The starting design was an antibody Fv set against a bacterial DUF3782 domain-containing protein, possibly a single domain of it. Residues are numbered sequentially along each chain.

Target: MNDKNEKEAEIDLLLVNKEYSLAVETKTTLTVEDIKNYIQRLDKLQKYPIRTILNTKLIGAVAGINIESDAGKYAYSQGLFVLKQKGEIVEIANDDKFKPREWEIK

Starting design: VH: QVQLQESGAELMKPGASVKLSCKTSGYTFTDYNIEWLKQRPGHGLEWVGEIDPKDGRTKYNEKFKGRATFTADTSSNMAYMQLSSLTTEDSAIYYCARVNHDLGNLDDYWGQGTSVTVSS VL: DIVMTQSPSSLSVSAGEKVTLSCKSSQSLLLFSGDTNMLAWYQQKPGQAPKLLIYGASKRFSGVPDRFTGSGSGTDFTLTISSVQAEDLAVYYCQNYLGVVLTFGAGTKLELK

Modelled complex:
């Protein structure tokens, strides 16, 4: 029986180099409330960082298969990348004028 | 080749201060943090803290805050740890180690250790 | 601080035996609920500094023989030595590197009979 043990197959991806950290939160359906909660987590990470992201500028991204109508606009307005996931394909929904918010760590 | 060379053994009395040194070579000193670790027999390893030599920023384990002080001298590629108000529980081997970002900020090269003995 | 608990504290085995060392953390070491565990294993021979064996819970560091295998996830981790050699006599430490404060287990001493 496939219960929903992996119903939110959220894979938080962290990509780190010497200057930047990129955190990606994935939801099956992305809502404004998900984005608000994610921003609070990034704020908390800036204040209480984990070791891996020390001395970097943290960039946030949210990804979803289904993106609620206002969620994409809200994420953009908050300086987050918006990624639309279609199975194995990921598309950046942000336009060329987008400027990501940087959470400076340390 | 990356090397961290620590200062020699220290014999100290309670209440004194000790300053340990860690000379680095074989890499760009300001590109990597230096960590300090304490090893007592029977207690394993404890993280004392770290310093970023680029700007002098430090983080300390709360157990040592106020007693441990890290400094770095970029002109000589030297890192230092000063530990004050020594007690017999500070008797240990102290290591400096280089933090490797590519491993997730994990220590890849260690000094040989400095033995500190505190006895009345 | 994340507390690391190792067992057993010491182990005496014959050459060629398989050994398994246990390490438990007081909190999950999974990075962001992902698949990477920020757990390392070190080997320390007498009179030497610790040497890195395993990082990311399961990845062998450069030059580490294939007989060393790290496994586990979340809070429960193991180091397995498939066929113990004489040069494997050491104290083995597990280490958390998820938190800013690095914490180590108390170590497991491996002795040969």
């Amino acid at each position: 029986m496939n219960d929903k043990n992996e119903k939110e197959a959220e894979i938080d991806l962290l990509l780190v180099n010497k200057e930047y950290s990129l955190a990606v939160e994935t939801k099956t359906t992305l809502t404004v409330e998900d984005i608000k909660n994610y921003i609070q987590r990034l704020d908390k990470l800036q204040k209480y960082p984990i070791r891996t992201i020390l001395n970097t500028k943290l960039i946030g991204a949210v990804a979803g298969i289904n993106i609620e109508s206002d969620a994409g606009k809200y994420a953009y307005s908050q300086g987050l990348f918006v990624l639309k996931q279609k199975g194995e394909i990921v598309e950046i929904a942000n336009d060329d004028k987008f400027k990501p918010r940087e959470w400076e760590i340390k | 080749q990356v090397q961290l060379q620590e200062s020699g053994a220290e014999l100290m009395k309670p209440g004194a201060s000790v300053k340990l040194s860690c000379k680095t070579s074989g890499y760009t000193f300001t590109d990597y943090n230096i960590e300090w670790l304490k090893q007592r027999p029977g207690h394993g390893l404890e993280w004392v803290g770290e310093i970023d030599p680029k700007d002098g920023r430090t983080k300390y384990n709360e157990k040592f805050k106020g007693r441990a002080t890290f400094t770095a001298d970029t002109s000589s590629n030297m890192a230092y740890m000063q530990l004050s108000s020594l007690t017999t529980e500070d008797s240990a081997i102290y290591y400096c180690a280089r933090v490797n970002h590519d491993l997730g900020n994990l220590d890849d090269y260690w000094g040989q250790g400095t033995s500190v003995t505190v006895s009345s | 601080d994340i507390v690391m608990t190792q067992s057993p504290s010491s182990l005496s085995v014959s050459a060629g035996e398989k050994v398994t060392l246990s390490c438990k953390s007081s909190q999950s070491l999974l990075l962001f609920s992902g698949d990477t565990n920020m757990l390392a294993w070190y080997q320390q021979k007498p009179g030497q500094a610790p040497k890195l064996l395993i990082y990311g819970a399961s990845k062998r560091f450069s030059g580490v023989p294939d007989r060393f295998t790290g496994s586990g996830s979340g809070t429960d981790f193991t180091l397995t030595i498939s066929s113990v050699q004489a040069e494997d006599l050491a104290v083995y430490y597990c280490q958390n590197y998820l938190g800013v404060v690095l914490t180590f287990g108390a170590g497991t001493k491996l002795e040969l009979k």

All structures and binding changes described here were computational predictions, and none was checked by experiment.

The Fv sat around target Arg51, which formed salt bridges with heavy Glu35 and Glu50, hydrogen-bonded with heavy Asn105 and the backbones of light Leu98 and Val100, and lay against light Leu102. Nearby, light Leu31, Phe32 and Leu98 covered a hydrophobic patch of target Leu14, Leu45 and Ile50. Heavy Lys59 and light Val100 rested on target Leu54, and heavy His101 on target Asn17 and Lys18. This design was the first baseline.

## Variant 1: heavy 59, light 102

Heavy Lys59Asn/light Leu102Trp was predicted to bind far worse than the baseline. Lys59 had lain along target Leu54 and Leu102 against target Arg51, but the variant could not be placed reliably. Asparagine offers less aliphatic surface, and tryptophan may have crowded the arginine; either could have been responsible.

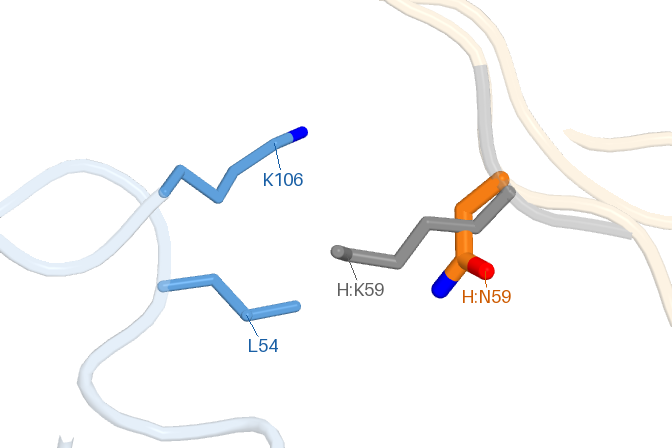
Heavy Lys59Asn near target Leu54 and Lys106, overlaid on the earlier design's pose, with the old side chain gray, the new one orange and target residues blue. Here and below, any dashes link polar atoms that lie close in one sampled model; a bond that most other predictions lack is treated as absent in the text.

## Variant 2: light 31 and 98

Light Leu31Tyr/Leu98Pro was computed to be strongly unfavorable. Leu31 had touched target Leu14, while Leu98 had covered target Ile50 and paired backbones with target Arg51. No dependable binding mode emerged. Proline restricts the backbone and lacks an amide hydrogen, so it may have distorted that pairing, though the bulkier tyrosine could also have interfered.

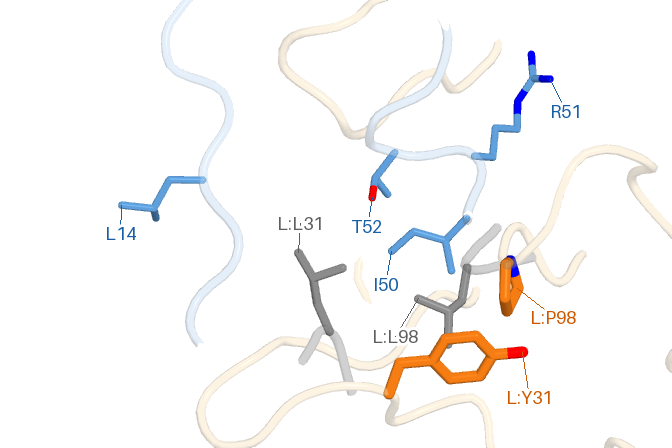
Light Leu31Tyr and Leu98Pro with target Leu14, Ile50, Arg51 and Thr52.

## Variant 3: heavy 99, light 32

Heavy Val99Asn/light Phe32Tyr underperformed in silico. Heavy position 99 only grazed target Arg51 either way. The tyrosine left phenylalanine's place on target Leu14, Leu45 and Ile50, lying instead against target Ala9 and Ile11 and hydrogen-bonding to Glu8 and the Ala9 backbone. That may have been a poor exchange, but the cost could equally have come from the polar asparagine.

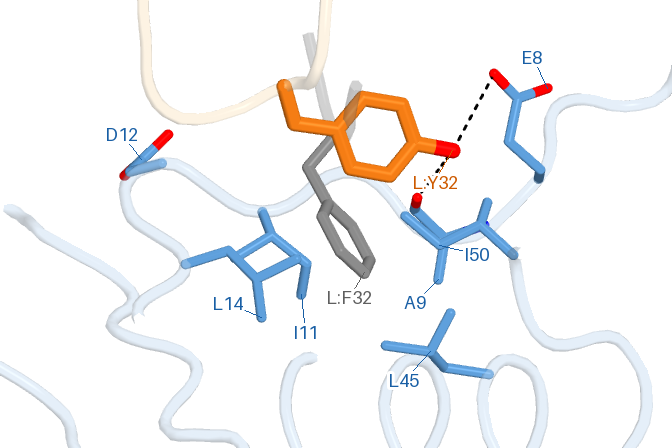
Light Phe32Tyr among target Glu8, Ala9, Ile11, Leu14, Leu45 and Ile50.

## Variant 4: heavy 105, light 32

Heavy Asn105Gly/light Phe32Trp was predicted to diminish binding sharply. The arrangement of the complex became uncertain. Glycine removed a side chain that had hydrogen-bonded to the target Arg51 backbone, while tryptophan may have been too large for phenylalanine's seat on the hydrophobic patch.

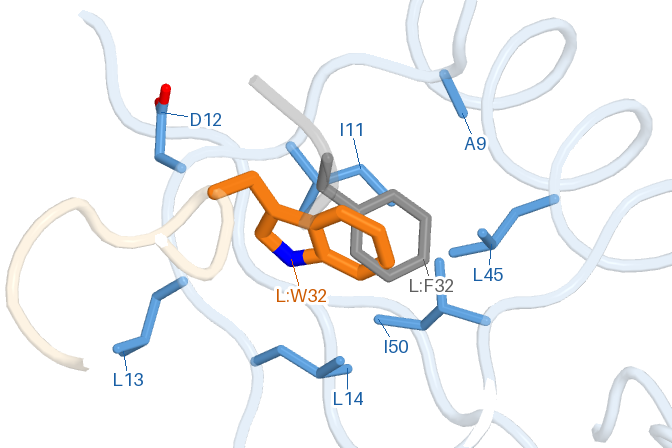
Light Phe32Trp beside target Ile11, Leu14, Leu45 and Ile50.

## Variant 5: heavy 104

Heavy Gly104Tyr was predicted to be harmless but no help, and was not kept. The ring settled against target Thr52, which glycine had hardly reached, and light Val100 picked up target Pro49. However, target Arg51 lost its salt bridge to heavy Glu50 and its hydrogen bond to the light Val100 backbone, so gains and losses appeared to cancel.

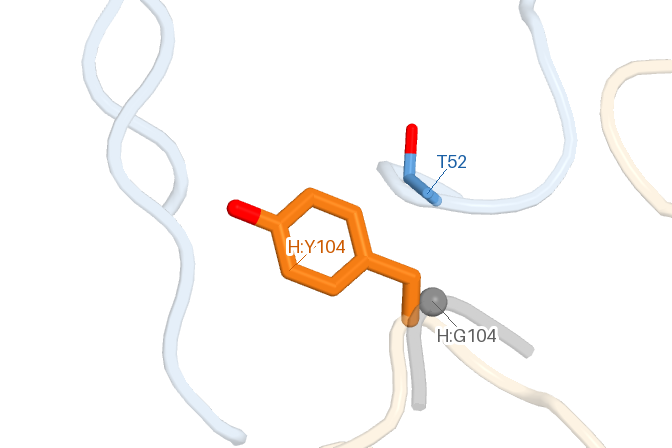
Heavy Gly104Tyr next to target Thr52.

## Variant 6: light 32 and 98

Light Phe32Trp/Leu98Asp was predicted to bind much worse. Both original residues had contacted target Ile50, and the variant found no convincing placement. A carboxylate is costly to bury against a hydrocarbon side chain. Tryptophan at 32 had now featured in two large losses, though never alone.

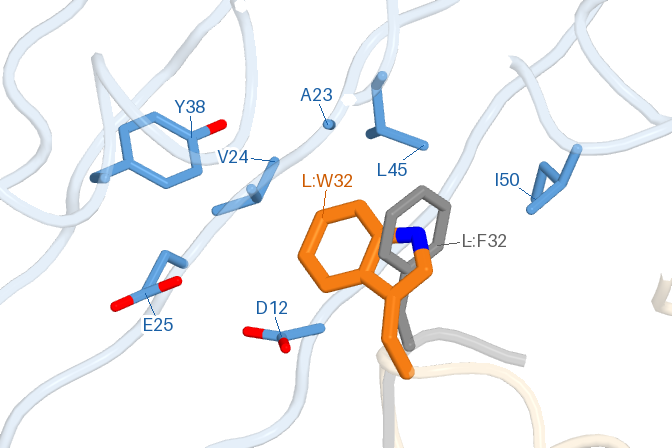
Light Phe32Trp, overlaid on the earlier design's pose, near target Asp12, Tyr38, Leu45 and Ile50.

## Variant 7: light 97

Light Tyr97Asp was predicted to be very harmful. The tyrosine had only brushed target Arg51, yet the model could no longer position the Fv with confidence. Direct contacts did not explain this; the ring may have supported the surrounding loops in a way that a small, charged residue could not.

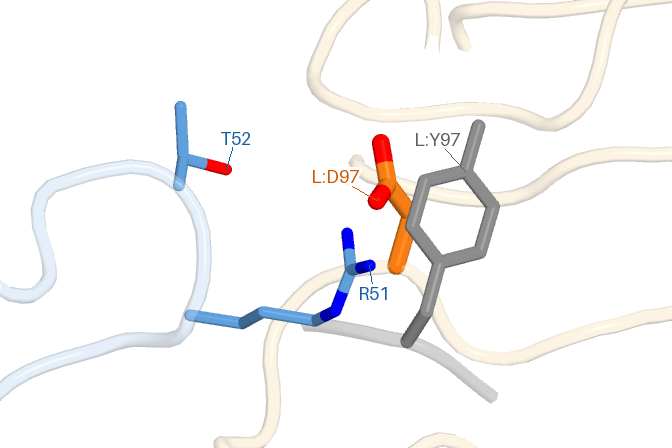
Light Tyr97Asp near target Arg51 and Thr52.

## Variant 8: light 32

Light Phe32Arg performed about as well as the baseline in silico and was set aside. Arginine gave up the hydrophobic patch and just skimmed target Glu8. Meanwhile light Ser33 came against target Leu13 and Leu14, and light Val100 against target Pro49. The phenyl ring thus seemed dispensable when other residues could compensate.

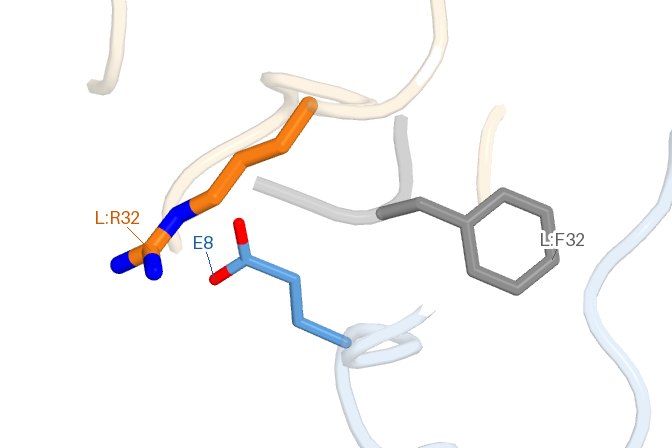
Light Phe32Arg near target Glu8, with the old binder overlaid on the new pose.

## Variant 9: light 38 and 101

Light Met38Gln/Val101Pro was computed to be highly unfavorable. Met38 had made only glancing contact with target Thr52, Val101 had no consistent partner, and the variant yielded no trustworthy complex. The contacts offered no explanation, although a more polar residue or a constrained backbone might have reshaped the light-chain loops.

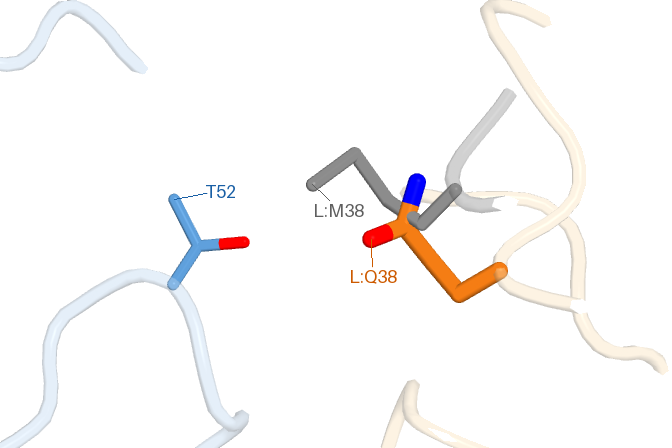
Light Met38Gln near target Thr52.

## Variant 10: heavy 31, light 32

Heavy Asp31Glu/light Phe32Pro outperformed the baseline in silico and replaced it. Heavy position 31 stayed at the fringe of target Lys18. Proline kept the contact with target Ile50 and exchanged Leu14 and Leu45 for Ile11, while light Ser33 reached target Leu13. A compact, rigid residue may have seated this loop better, but the two edits were not separated.

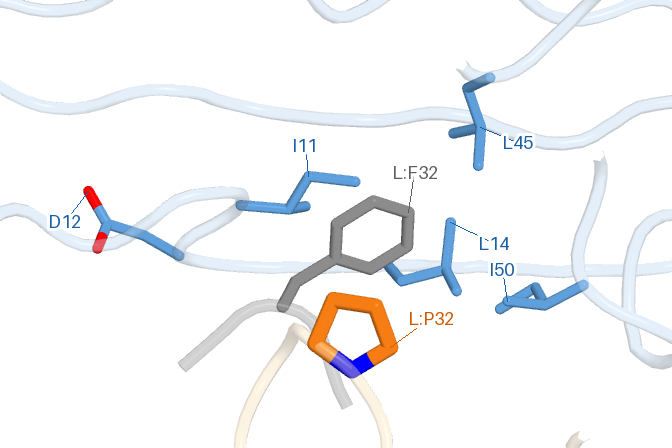
Light Phe32Pro with target Ile11, Leu14, Leu45 and Ile50.

## Variant 11: heavy 35, light 33

Heavy Glu35Asp/light Ser33Gly was predicted to boost binding, and both edits joined the baseline. The shorter acid preserved the salt bridge to target Arg51. Where serine had leaned on target Leu13, glycine formed backbone-to-backbone hydrogen bonds with target Ile11 and Leu14, and light Leu31 nestled against target Leu14 and Thr52. Glycine's small size and flexibility plausibly let the main chains meet, though the aspartate may also have contributed.

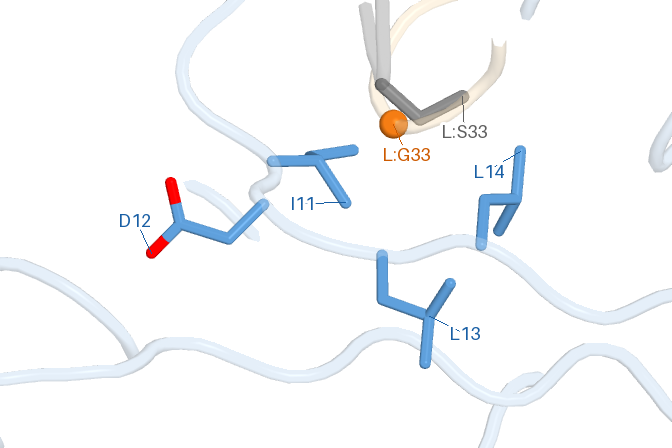
Light Ser33Gly alongside target Ile11, Asp12, Leu13 and Leu14.

## Variant 12: heavy 59 and 105

Heavy Lys59Thr/Asn105Ala was predicted to bind worse than this baseline. Threonine still touched target Leu54 but lacked the hydrogen bond that lysine by then made to the target Lys106 backbone. Alanine kept its main-chain bond to target Arg51 but lost asparagine's side-chain bonds to the backbone of target Arg51 and Thr52.

Light Leu31 and Gly33 also let go of target Leu14, and light Val100 lost its bond to target Arg51. New polar contacts from heavy Thr30, Asn33 and Asp52 to target Lys18 apparently did not make up the difference.

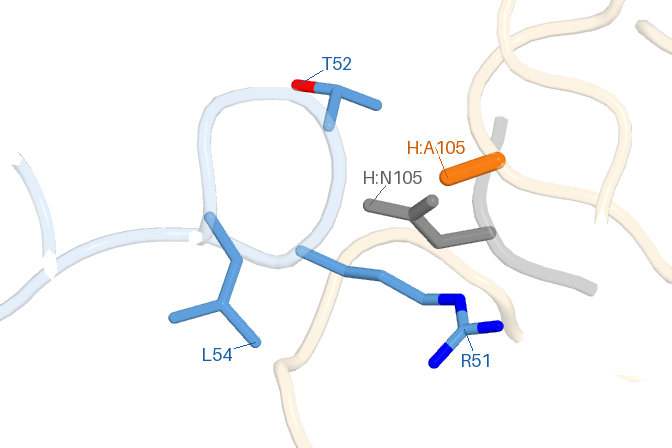
Heavy Asn105Ala with target Arg51, Thr52 and Leu54.

## Variant 13: heavy 35 and 105

Heavy Asp35Glu/Asn105Phe underperformed badly in silico. The restored glutamate still paired with target Arg51. Phenylalanine lay against target Arg51 and Thr52 and kept the main-chain bond, but its ring could not replace the amide's hydrogen bonds. Heavy Arg57 gained contact with target Asn55, while heavy Lys59 lost its bond to target Lys106, and light Leu31 and Gly33 released target Leu14. Since glutamate had served in earlier baselines, phenylalanine was the likelier cause.

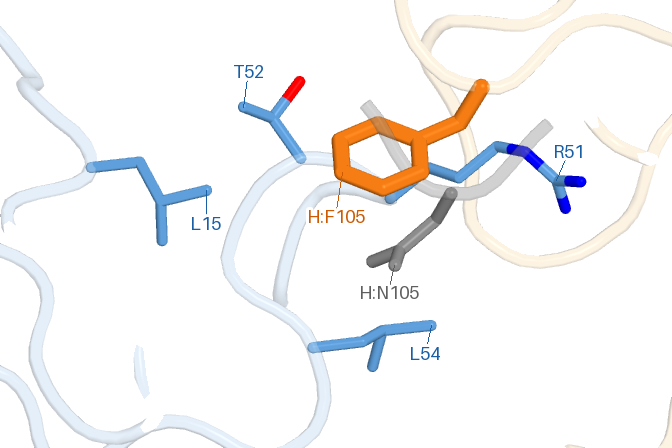
Heavy Asn105Phe among target Leu15, Arg51, Thr52 and Leu54.

## Variant 14: heavy 99

Heavy Val99Ala was computed to be roughly neutral and was not carried forward. Neither side chain did more than graze target Arg51. Heavy Asn33 and Asp52 gained hydrogen bonds to target Asn55, while heavy Lys59 slipped off target Leu54. Valine's extra bulk seemed to matter little.

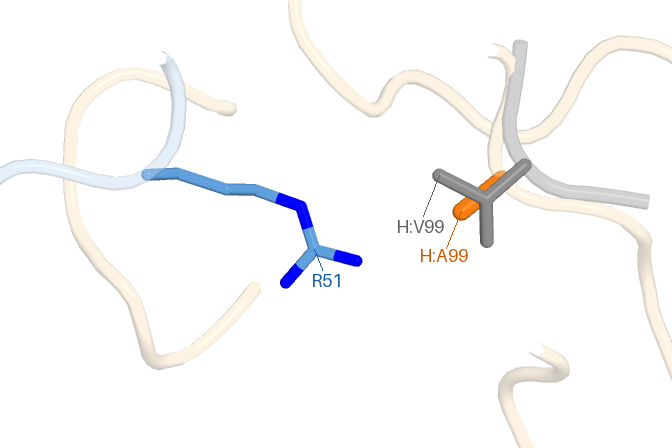
Heavy Val99Ala near target Arg51.

## Variant 15: heavy 57 and 105

Heavy Arg57Lys/Asn105Ile was predicted to diminish binding greatly. Arg57 had hydrogen-bonded to target Asn55, and Asn105 to target Arg51 and Thr52; the variant had no well-defined placement. Every replacement of Asn105 had removed its polar side chain and accompanied a loss, which suggested that the amide mattered, although each came with a second edit.

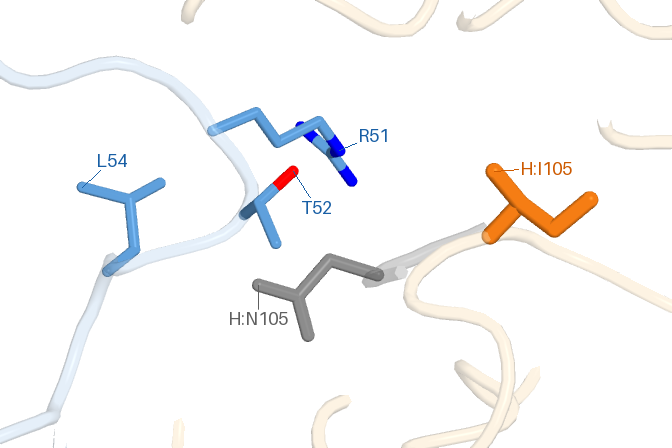
Heavy Asn105Ile, overlaid on the earlier design's pose, with target Arg51, Thr52 and Leu54.

## Variant 16: light 100 and 102

Light Val100Ala/Leu102Gln was predicted to be markedly harmful. Valine had fitted against target Pro49 and Leu54 while its backbone bonded to target Arg51; alanine made only faint contacts there. Glutamine still lay against target Arg51, but light Gly33 lost its bond to target Leu14. Trimming one hydrophobic side chain and making another polar probably loosened the fit around the arginine.

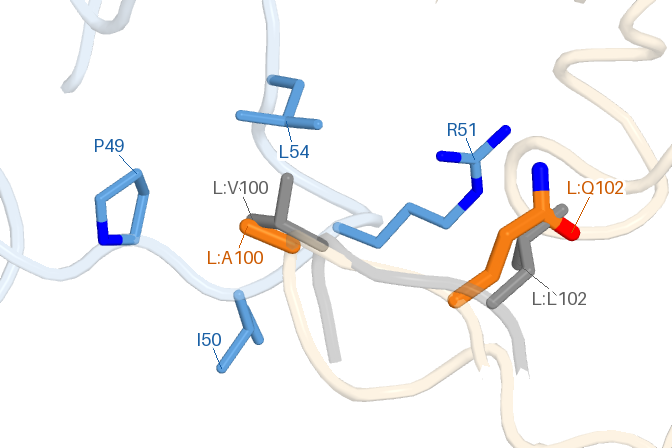
Light Val100Ala and Leu102Gln with target Pro49, Ile50, Arg51 and Leu54.

## Variant 17: light 99

Light Gly99Arg was predicted to bind better and became the baseline. Glycine had scarcely contacted target Arg51, whereas the long, positive side chain reached target Glu8 and formed a salt bridge. This edit came alone and cost no existing contacts, so the new charge pair was the likely source of the gain.

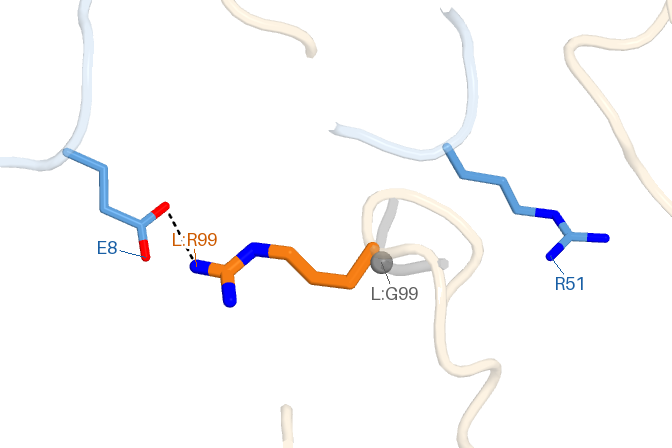
Light Gly99Arg with target Glu8 and Arg51.

## Variant 18: heavy 52

Heavy Asp52Asn left predicted binding essentially unchanged, and the baseline stood. Acid and amide alike sat at the edge of target Asn55, suggesting that the charge counted for little. Light Pro32 lost contact with target Ile11 at no evident cost.

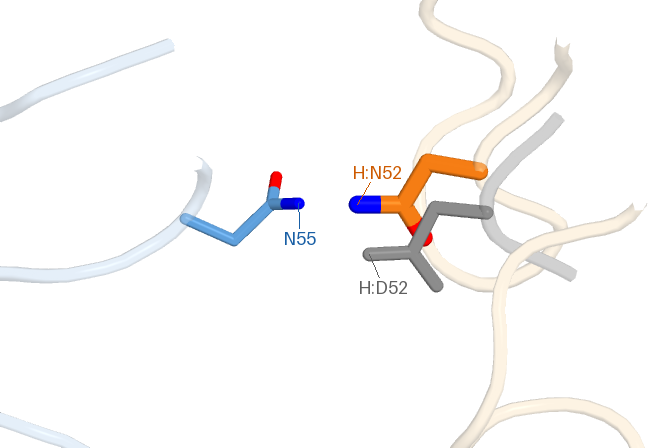
Heavy Asp52Asn near target Asn55.

## The resulting design

The best design was variant 17, carrying heavy Asp31Glu/Glu35Asp and light Phe32Pro/Ser33Gly/Gly99Arg. It was predicted to bind far better than the start, with moderate confidence in the modelled interface. In this complex, heavy Glu31 also formed a salt bridge with target Lys18.

Final design: VH: QVQLQESGAELMKPGASVKLSCKTSGYTFTEYNIDWLKQRPGHGLEWVGEIDPKDGRTKYNEKFKGRATFTADTSSNMAYMQLSSLTTEDSAIYYCARVNHDLGNLDDYWGQGTSVTVSS VL: DIVMTQSPSSLSVSAGEKVTLSCKSSQSLLLPGGDTNMLAWYQQKPGQAPKLLIYGASKRFSGVPDRFTGSGSGTDFTLTISSVQAEDLAVYYCQNYLRVVLTFGAGTKLELK

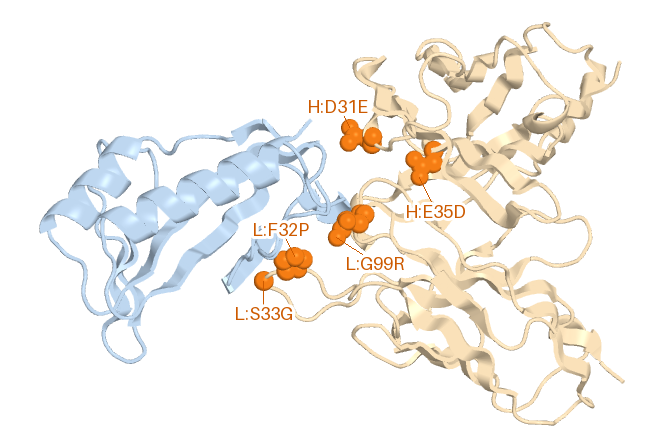
The whole final complex, with the target pale blue, the binder pale orange and side chains that differ from the start as orange spheres.

## What this target wants

The predictions favored a binder built around the target's helical Arg51: acids at heavy 35 and 50 for its charge, asparagine at heavy 105 for its backbone, and main-chain hydrogen bonds from light 98 and 100. Hydrophobic side chains suited the surroundings, with light Leu98 on target Ile50, light Val100 on target Pro49 and Leu54, and light Leu102 along the arginine itself.

They also favored compact residues at light 32 and 33, with proline against target Ile11 and Ile50, glycine pairing with the backbone of target Ile11 and Leu14, and neighboring light Leu31 covering Leu14. At the rim, arginine at light 99 for target Glu8 was the one gain isolated by a single edit. Heavy Glu31 and His101 engaged target Lys18, and heavy Lys59 bridged target Leu54 and Lys106.

The predictions argued against replacing light Tyr97 with aspartate, despite its slight contact. On the weaker evidence of paired edits, they also discouraged removing the heavy Asn105 amide, shortening heavy Lys59, putting tyrosine or tryptophan at light 32, placing proline at light 98 or 101, and disturbing the hydrophobic residues at light 98, 100 and 102. New contacts brought no predicted benefit when they came at the expense of hydrogen bonds or salt bridges to target Arg51.